The target was a DUF732 domain-containing protein from Prochlorococcus, possibly a single domain of it.

Target sequence: MKSFLFLLFLFSNSLYPVFSQSNLLESVKKNPNEARNICNKFREFNSKGISASSDKAIEYISKRNKLTPVNAEIFSIYVIGLHCPDII

Starting nanobody (VHH), numbered sequentially along the chain: EVQLVESGGGVVQPGGSLRLSCAASGFSLRDSSQYWYRQAAGIERELIASITRLGAVVYVDSVKGRFTISRDNSENTMYLQMNSLRAEDTGLYYCATRPKQGSIYFSVWGQGTLVTVSS

Predicted starting complex, target first:
Amino acid sequence: MKSFLFLLFLFSNSLYPVFSQSNLLESVKKNPNEARNICNKFREFNSKGISASSDKAIEYISKRNKLTPVNAEIFSIYVIGLHCPDII
Amino acid sequence: EVQLVESGGGVVQPGGSLRLSCAASGFSLRDSSQYWYRQAAGIERELIASITRLGAVVYVDSVKGRFTISRDNSENTMYLQMNSLRAEDTGLYYCATRPKQGSIYFSVWGQGTLVTVSS
């Protein structure tokens, strides 16, 4: 019983991240003003000693963009990497 | 004391492969996200790939399907496997991260390792 649930879990997870990542990249490219606003929020976090990769920053993006924590991290990577690499 | 050191760059022909390493010392890679950037001559550094703190892998479209990022926490090292290399992949490859020491986060960049793809 537990083995079947474990197997199904793994199978489902491998499909979702790939499709979500492409959509997240496209969203960041198509919304440069939003990305710059998020960059400014990340700079504000950094000024308070809070990293853009911290749990607090991920939770902020997760709630703001209605994303799971993993997808919020991926989205934040694209925002930083494309629009504000100075804040890494 | 806090350091990232890239290695594995070199000269390869188009279609060839290279494996880059990014070794961290003075901090653990486990608790932050790591990035690979490349810089071709006369161009700003561009994002290539990332491995997130939570373990997801991220690629830009130009390398997707050809490059694979991974992290070995026991060796405190990140890797970039580069396959099917093209001339436009030529550049200086940097790794970067922002670790926490105490309550402070610091940006750490490596020195870069040169990849040249030429026929």
């Amino acid at each position: 019983m537990k083995s079947f649930l474990f197997l199904l879990f793994l199978f489902s997870n491998s499909l979702y991240p790939v499709f979500s990542q492409s959509n997240l990249l496209e969203s960041v490219k198509k919304n440069p003003n939003e990305a710059r606003n998020i960059c400014n929020k990340f700079r504000e976090f950094n000024s308070k000693g809070i990293s853009a990769s911290s749990d607090k920053a991920i939770e902020y993006i997760s709630k703001r963009n209605k994303l799971t924590p993993v997808n919020a991290e991926i989205f934040s990577i694209y925002v930083i990497g494309l629009h504000c690499p100075d804040i890494i | 004391e806090v350091q990232l050191v890239e290695s594995g760059g070199g000269v390869v022909q188009p279609g060839g492969s290279l494996r880059l390493s990014c070794a961290a010392s003075g901090f653990s890679l486990r608790d932050s996200s790591q990035y690979w950037y490349r810089q071709a001559a006369g161009i700003e550094r561009e994002l290539i790939a990332s491995i997130t703190r939570l373990g997801a892998v991220v690629y830009v479209d130009s390398v997707k399907g050809r490059f694979t990022i991974s992290r070995d926490n026991s060796e405190n090292t990140m890797y970039l496997q580069m396959n099917s290399l093209r001339a436009e992949d030529t550049g200086l490859y940097y790794c970067a991260t922002r670790p926490k020491q105490g309550s402070i986060y610091f940006s750490v960049w490596g020195q870069g390792t040169l990849v040249t793809v030429s026929s």

Every structure and binding outcome described here was computed rather than measured in an experiment.

The first mutant, S50D in CDR2, was predicted to impair binding severely relative to the starting nanobody, which served as the baseline. Binder S50 had rested against target I77, whereas the aspartate version could not be placed reliably on the target. The cost of burying a negative charge beside a hydrophobic side chain was a likely cause.

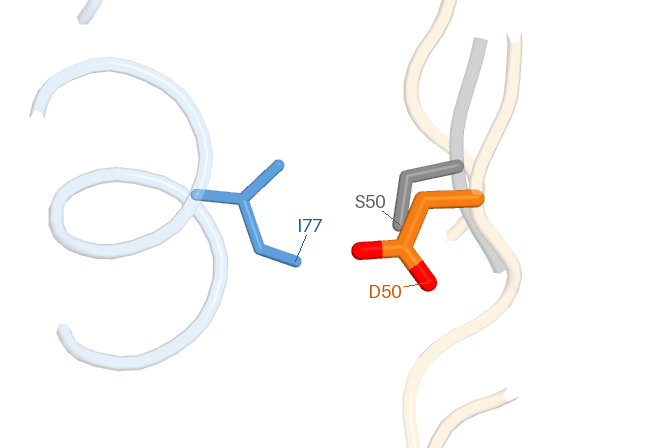
Binder edit S50D near target I77, with the old side chain in gray, the new one in orange and the target in blue. These views use one predicted model apiece and draw its polar contacts as dashes; a bond that most other predictions lack is treated as absent in the text.

V58L, also in CDR2, was predicted to impair binding. Binder V58 lay on a hydrophobic helical patch formed by target I74, I77 and Y78. Leucine kept all three and reached target Q21, and binder S33 gained a hydrogen bond to target E73, but binder L54 came away from target P69 and V70. The longer side chain may have nudged the loop out of its fit.

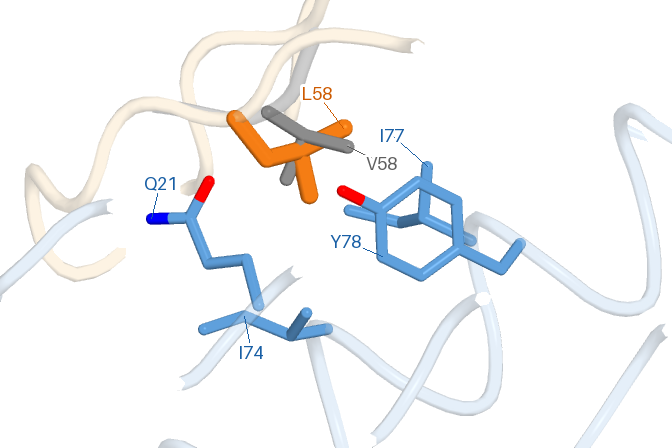
The V58L edit with target Q21, I74, I77 and Y78.

In CDR3, Y105A left predicted binding essentially unchanged and was not kept. The tyrosine had covered target loop residues G49, I50, S51 and S54, while alanine only grazed G49. Elsewhere, binder Y37 met target G81 and binder L54 left target P69 and V70. For all the surface it covered, the aromatic ring apparently offered little net benefit.

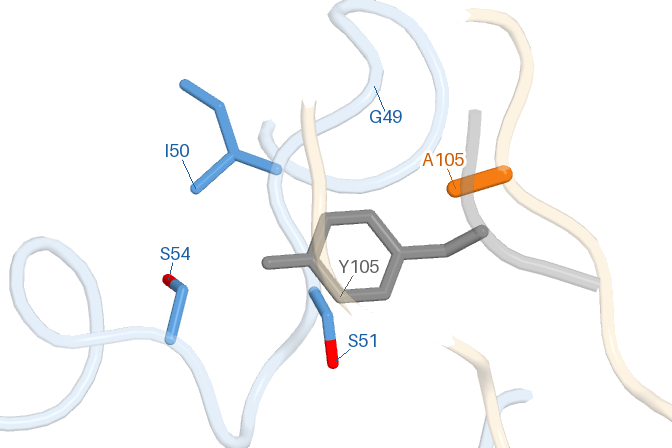
Y105A beside target G49, I50, S51 and S54.

The CDR2 edit L54V made no appreciable difference to predicted binding, so the baseline kept its leucine. That residue had touched target P69, V70 and E73 and hydrogen-bonded to E73 through its backbone. Valine made no lasting contact. Binder T52 also lost its hydrogen bond to target E73, but binder S33 gained one, which may have compensated.

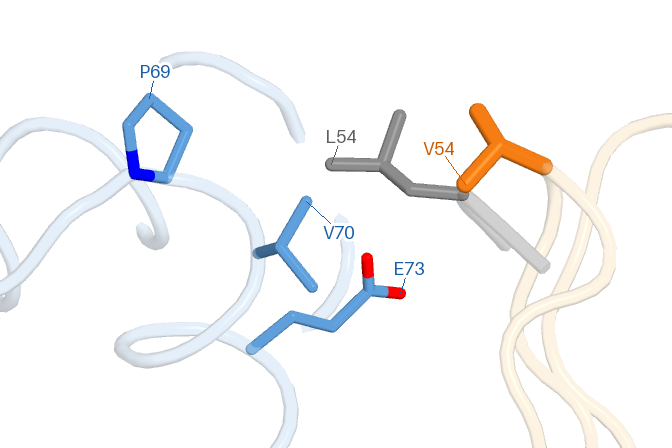
L54V shown with target P69, V70 and E73.

A large impairment of binding was predicted for S50F. Where serine had met only target I77, phenylalanine spread across I74, I77 and Y78, and binder D61 and R98 found new hydrogen bonds. However, binder Y35 and Y37 lost their packing against target I88, and Y37 also left target P85. The ring seemed to gain local contact at the expense of the hold on the target's C-terminal tail. Together with S50D, this suggested that the position needed a small, uncharged residue.

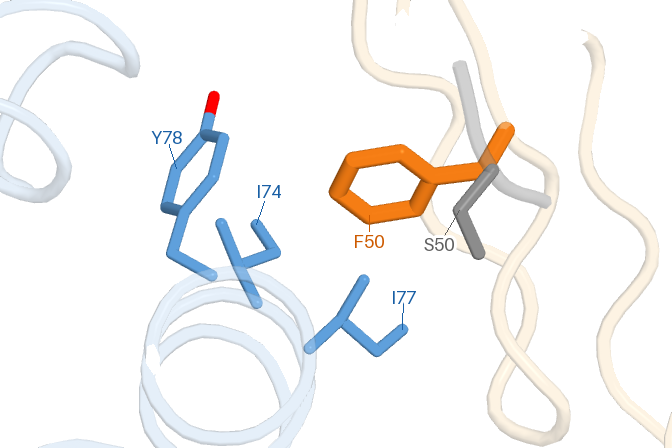
The S50F edit alongside target I74, I77 and Y78.

T52F, in CDR2, was predicted to impair binding sharply. Binder T52 had sat against target E73 and hydrogen-bonded to it. With phenylalanine, no dependable arrangement of the complex emerged, so its contacts were unknown. A large nonpolar ring was plausibly too bulky for the space beside the glutamate.

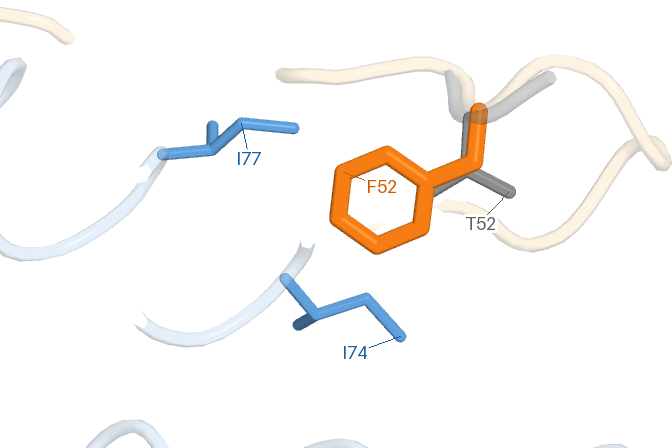
T52F with target I74 and I77, the previous binder superimposed on the new pose.

T52N was likewise predicted to impair binding greatly. Asparagine could in principle have replaced the threonine's hydrogen bond to target E73, yet the binder's placement became uncertain. Polarity alone appeared insufficient, perhaps because the amide extended farther from the backbone than the site allowed.

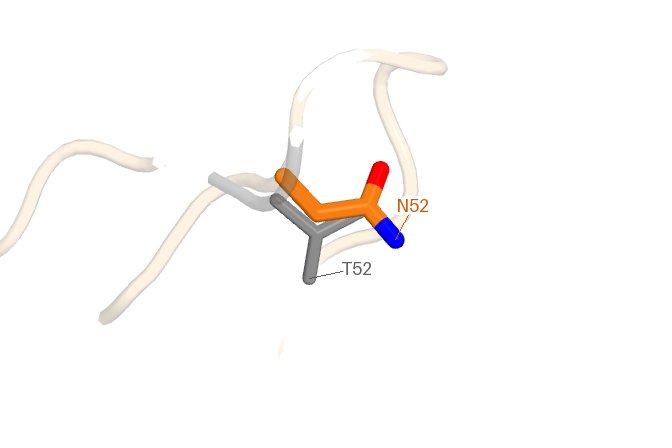
T52N with the previous binder superimposed on the new pose and no target residue near enough to draw.

For T52H, the prediction was again severely impaired binding. The threonine's contact with target E73 gave way to a complex too uncertain to interpret. Phenylalanine, asparagine and histidine differed in chemistry but were all larger than threonine, which pointed to crowding as their shared problem.

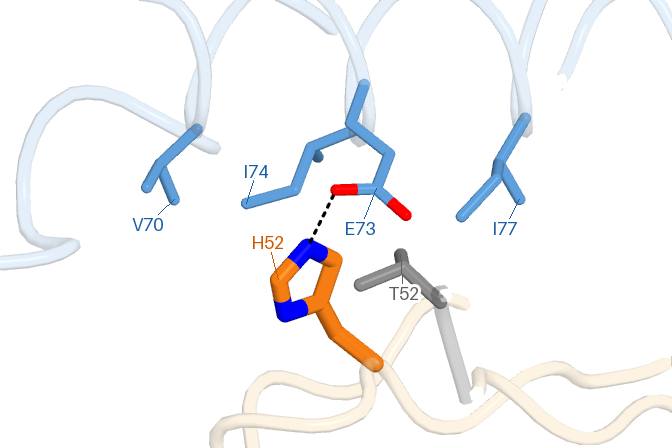
T52H among target V70, E73, I74 and I77.

Binding was predicted to be impaired by V58I. Isoleucine contacted the same target residues as valine, I74, I77 and Y78, and binder R98 gained a hydrogen bond to the backbone of target I87. Within CDR2, though, L54 lost target P69 and V70, and A56 lost target I74. As with leucine, one extra carbon seemed enough to disturb the neighbouring packing.

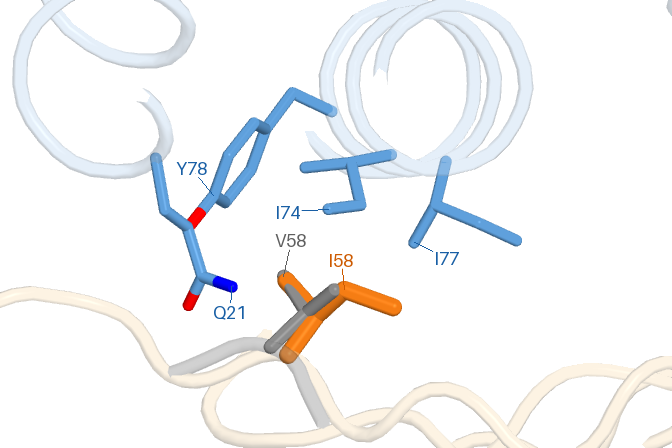
V58I next to target Q21, I74, I77 and Y78.

T97V, at the base of CDR3, was predicted to impair binding. Threonine had only brushed target I88, and valine had no persistent contact. Although binder D61 and R98 picked up interactions, binder Y35, Y37 and W109 all parted from target I88. Since the edit merely exchanged a hydroxyl for a methyl, the threonine may have acted indirectly, helping to arrange the aromatic residues around the target's last residue.

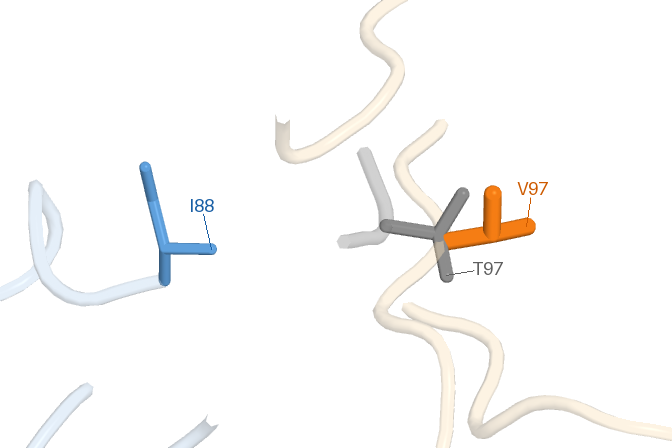
The T97V edit and target I88.

Y105S was predicted to improve binding, and this mutant became the baseline. In place of the tyrosine's broad packing, serine lightly touched target N46, G49, I50 and S51. Binder R98 gained a hydrogen bond to target N46, while binder L54 left target P69 and V70 and binder D61 lost its salt bridge to target K29. Alanine had been neutral here, so removing bulk was probably not the whole explanation. A small side chain with a hydroxyl may have better suited the polar backbone of the target loop.

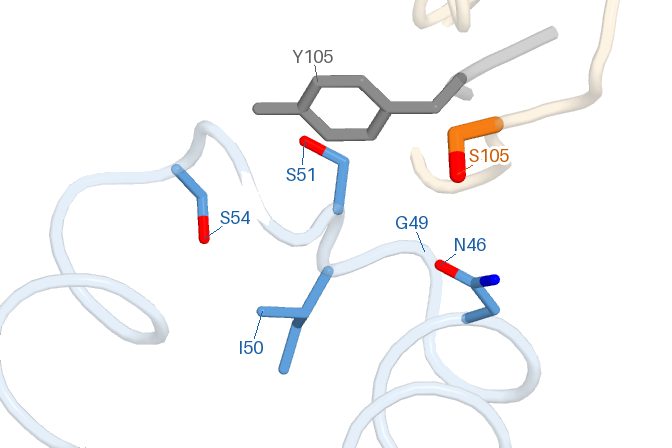
Y105S with target N46, G49, I50, S51 and S54.

Adding T52G was predicted to improve binding further, and the baseline now carried T52G/Y105S. Glycine gave up the threonine's hydrogen bond and scarcely reached target E73, which in this model accepted hydrogen bonds from the backbone of binder R53, L54, G55 and A56. Binder L54 gained target I58, binder Y37 hydrogen-bonded to the backbone of target P85, and binder R45 formed a salt bridge with target D86. Some contacts went, including binder Y35 with target I77, binder Y37 with target I88 and binder Y59 with target Q21. Removing the side chain probably let CDR2 settle around the glutamate, consistent with the poor showing of all three larger residues.

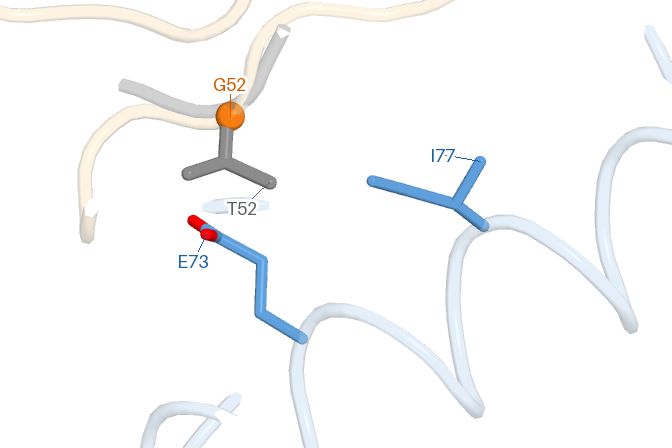
T52G beside target E73 and I77.

Against this baseline, I104V in CDR3 was predicted to impair binding. Isoleucine had leaned on target G49, and the shorter valine no longer held that contact. Binder W109 gained packing with target I88, but the salt bridge from binder R45 to target D86 disappeared. The extra reach of isoleucine may have helped seat CDR3 on the target loop.

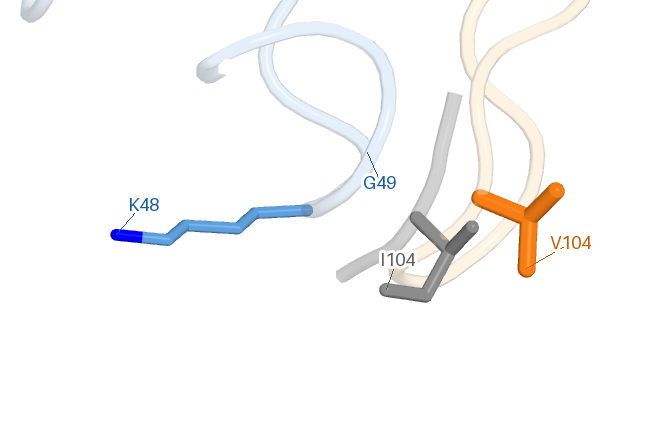
I104V near target K48 and G49.

Impaired binding was also predicted for Y59R, in CDR2. Tyrosine had made only glancing contact with target Y78, whereas arginine hydrogen-bonded to it through the binder backbone. These local contacts did not explain the result, although the loss of the salt bridge between binder R45 and target D86 may have contributed.

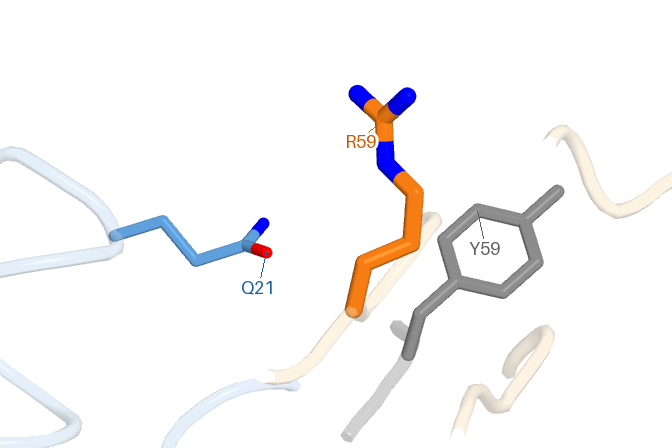
The Y59R edit with target Q21.

The CDR1 edit Y35D was predicted to impair binding heavily. Tyrosine had packed against target I88, but aspartate found no stable partner and the binder shifted on the target. Binder Y59 gained backbone hydrogen bonds, while binder Y37, R45 and R98 lost polar interactions with target P85, D86 and N46, respectively. Binder D61 also ended up near the similarly charged target E26. A short carboxylate was presumably a poor substitute for a ring that sheltered a hydrophobic side chain.

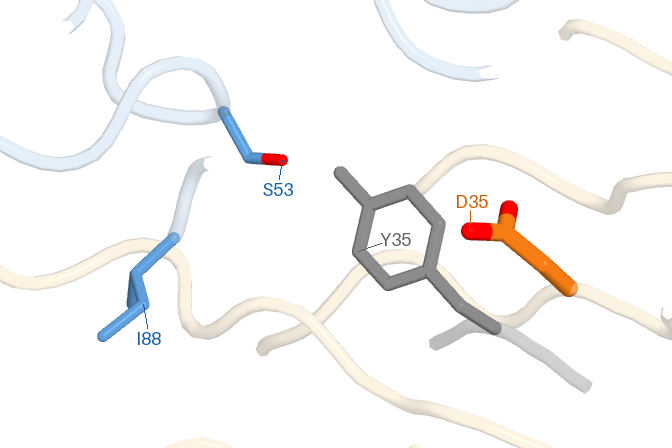
Y35D shown with target S53 and I88.

With L54W, binding was predicted to be greatly impaired. Leucine had fitted against target I58, P69 and E73, with its backbone bonded to E73, while the tryptophan mutant had no trustworthy placement. Valine had been tolerated on the earlier baseline, so excess bulk seemed a likelier cause than a strict need for leucine.

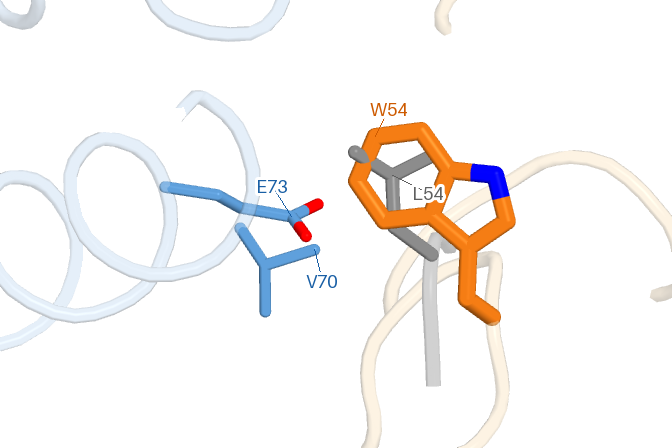
L54W with target V70 and E73, the previous binder superimposed on the new pose.

The best design overall was T52G/Y105S, which had a confidently modelled interface and was predicted to bind far better than the starting nanobody.

Final sequence: EVQLVESGGGVVQPGGSLRLSCAASGFSLRDSSQYWYRQAAGIERELIASIGRLGAVVYVDSVKGRFTISRDNSENTMYLQMNSLRAEDTGLYYCATRPKQGSISFSVWGQGTLVTVSS

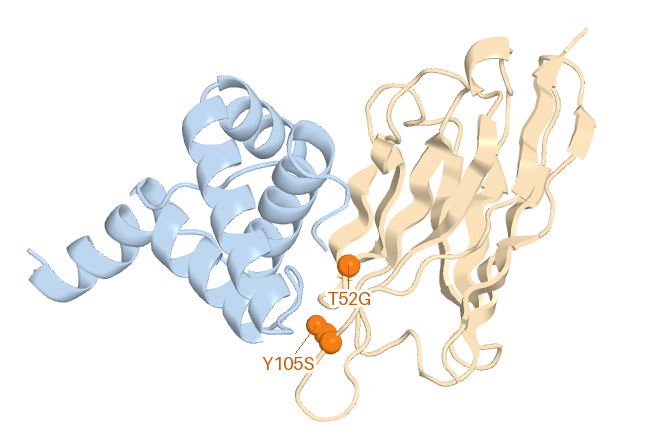
The whole final complex, with the target in pale blue, the binder in pale orange and the T52G/Y105S positions as orange spheres.

Overall, the predictions favored a compact CDR2 against the target helix bearing E73, I74, I77 and Y78. On the binder, that meant glycine at 52, backbone hydrogen bonds from residues 53 to 56 to target E73, a small uncharged serine at 50, a modest aliphatic residue at 54 and valine at 58. At the target loop around G49 and S51, they favored binder I104 for packing and binder S105, which hydrogen-bonded to the loop's backbone in the final model. The target's tail was best served by the aromatic binder Y35 against target I88, with threonine retained at binder position 97. Binder Y37, R45, R53 and R98 supplied polar contacts to target P85, D86, D55 and N46, respectively, though no edit tested them directly. The predictions disfavored anything larger than threonine at binder position 52, large rings at 50 or 54, aspartate at 35 or 50, longer side chains at 58, arginine at 59 and shortening to valine at 104.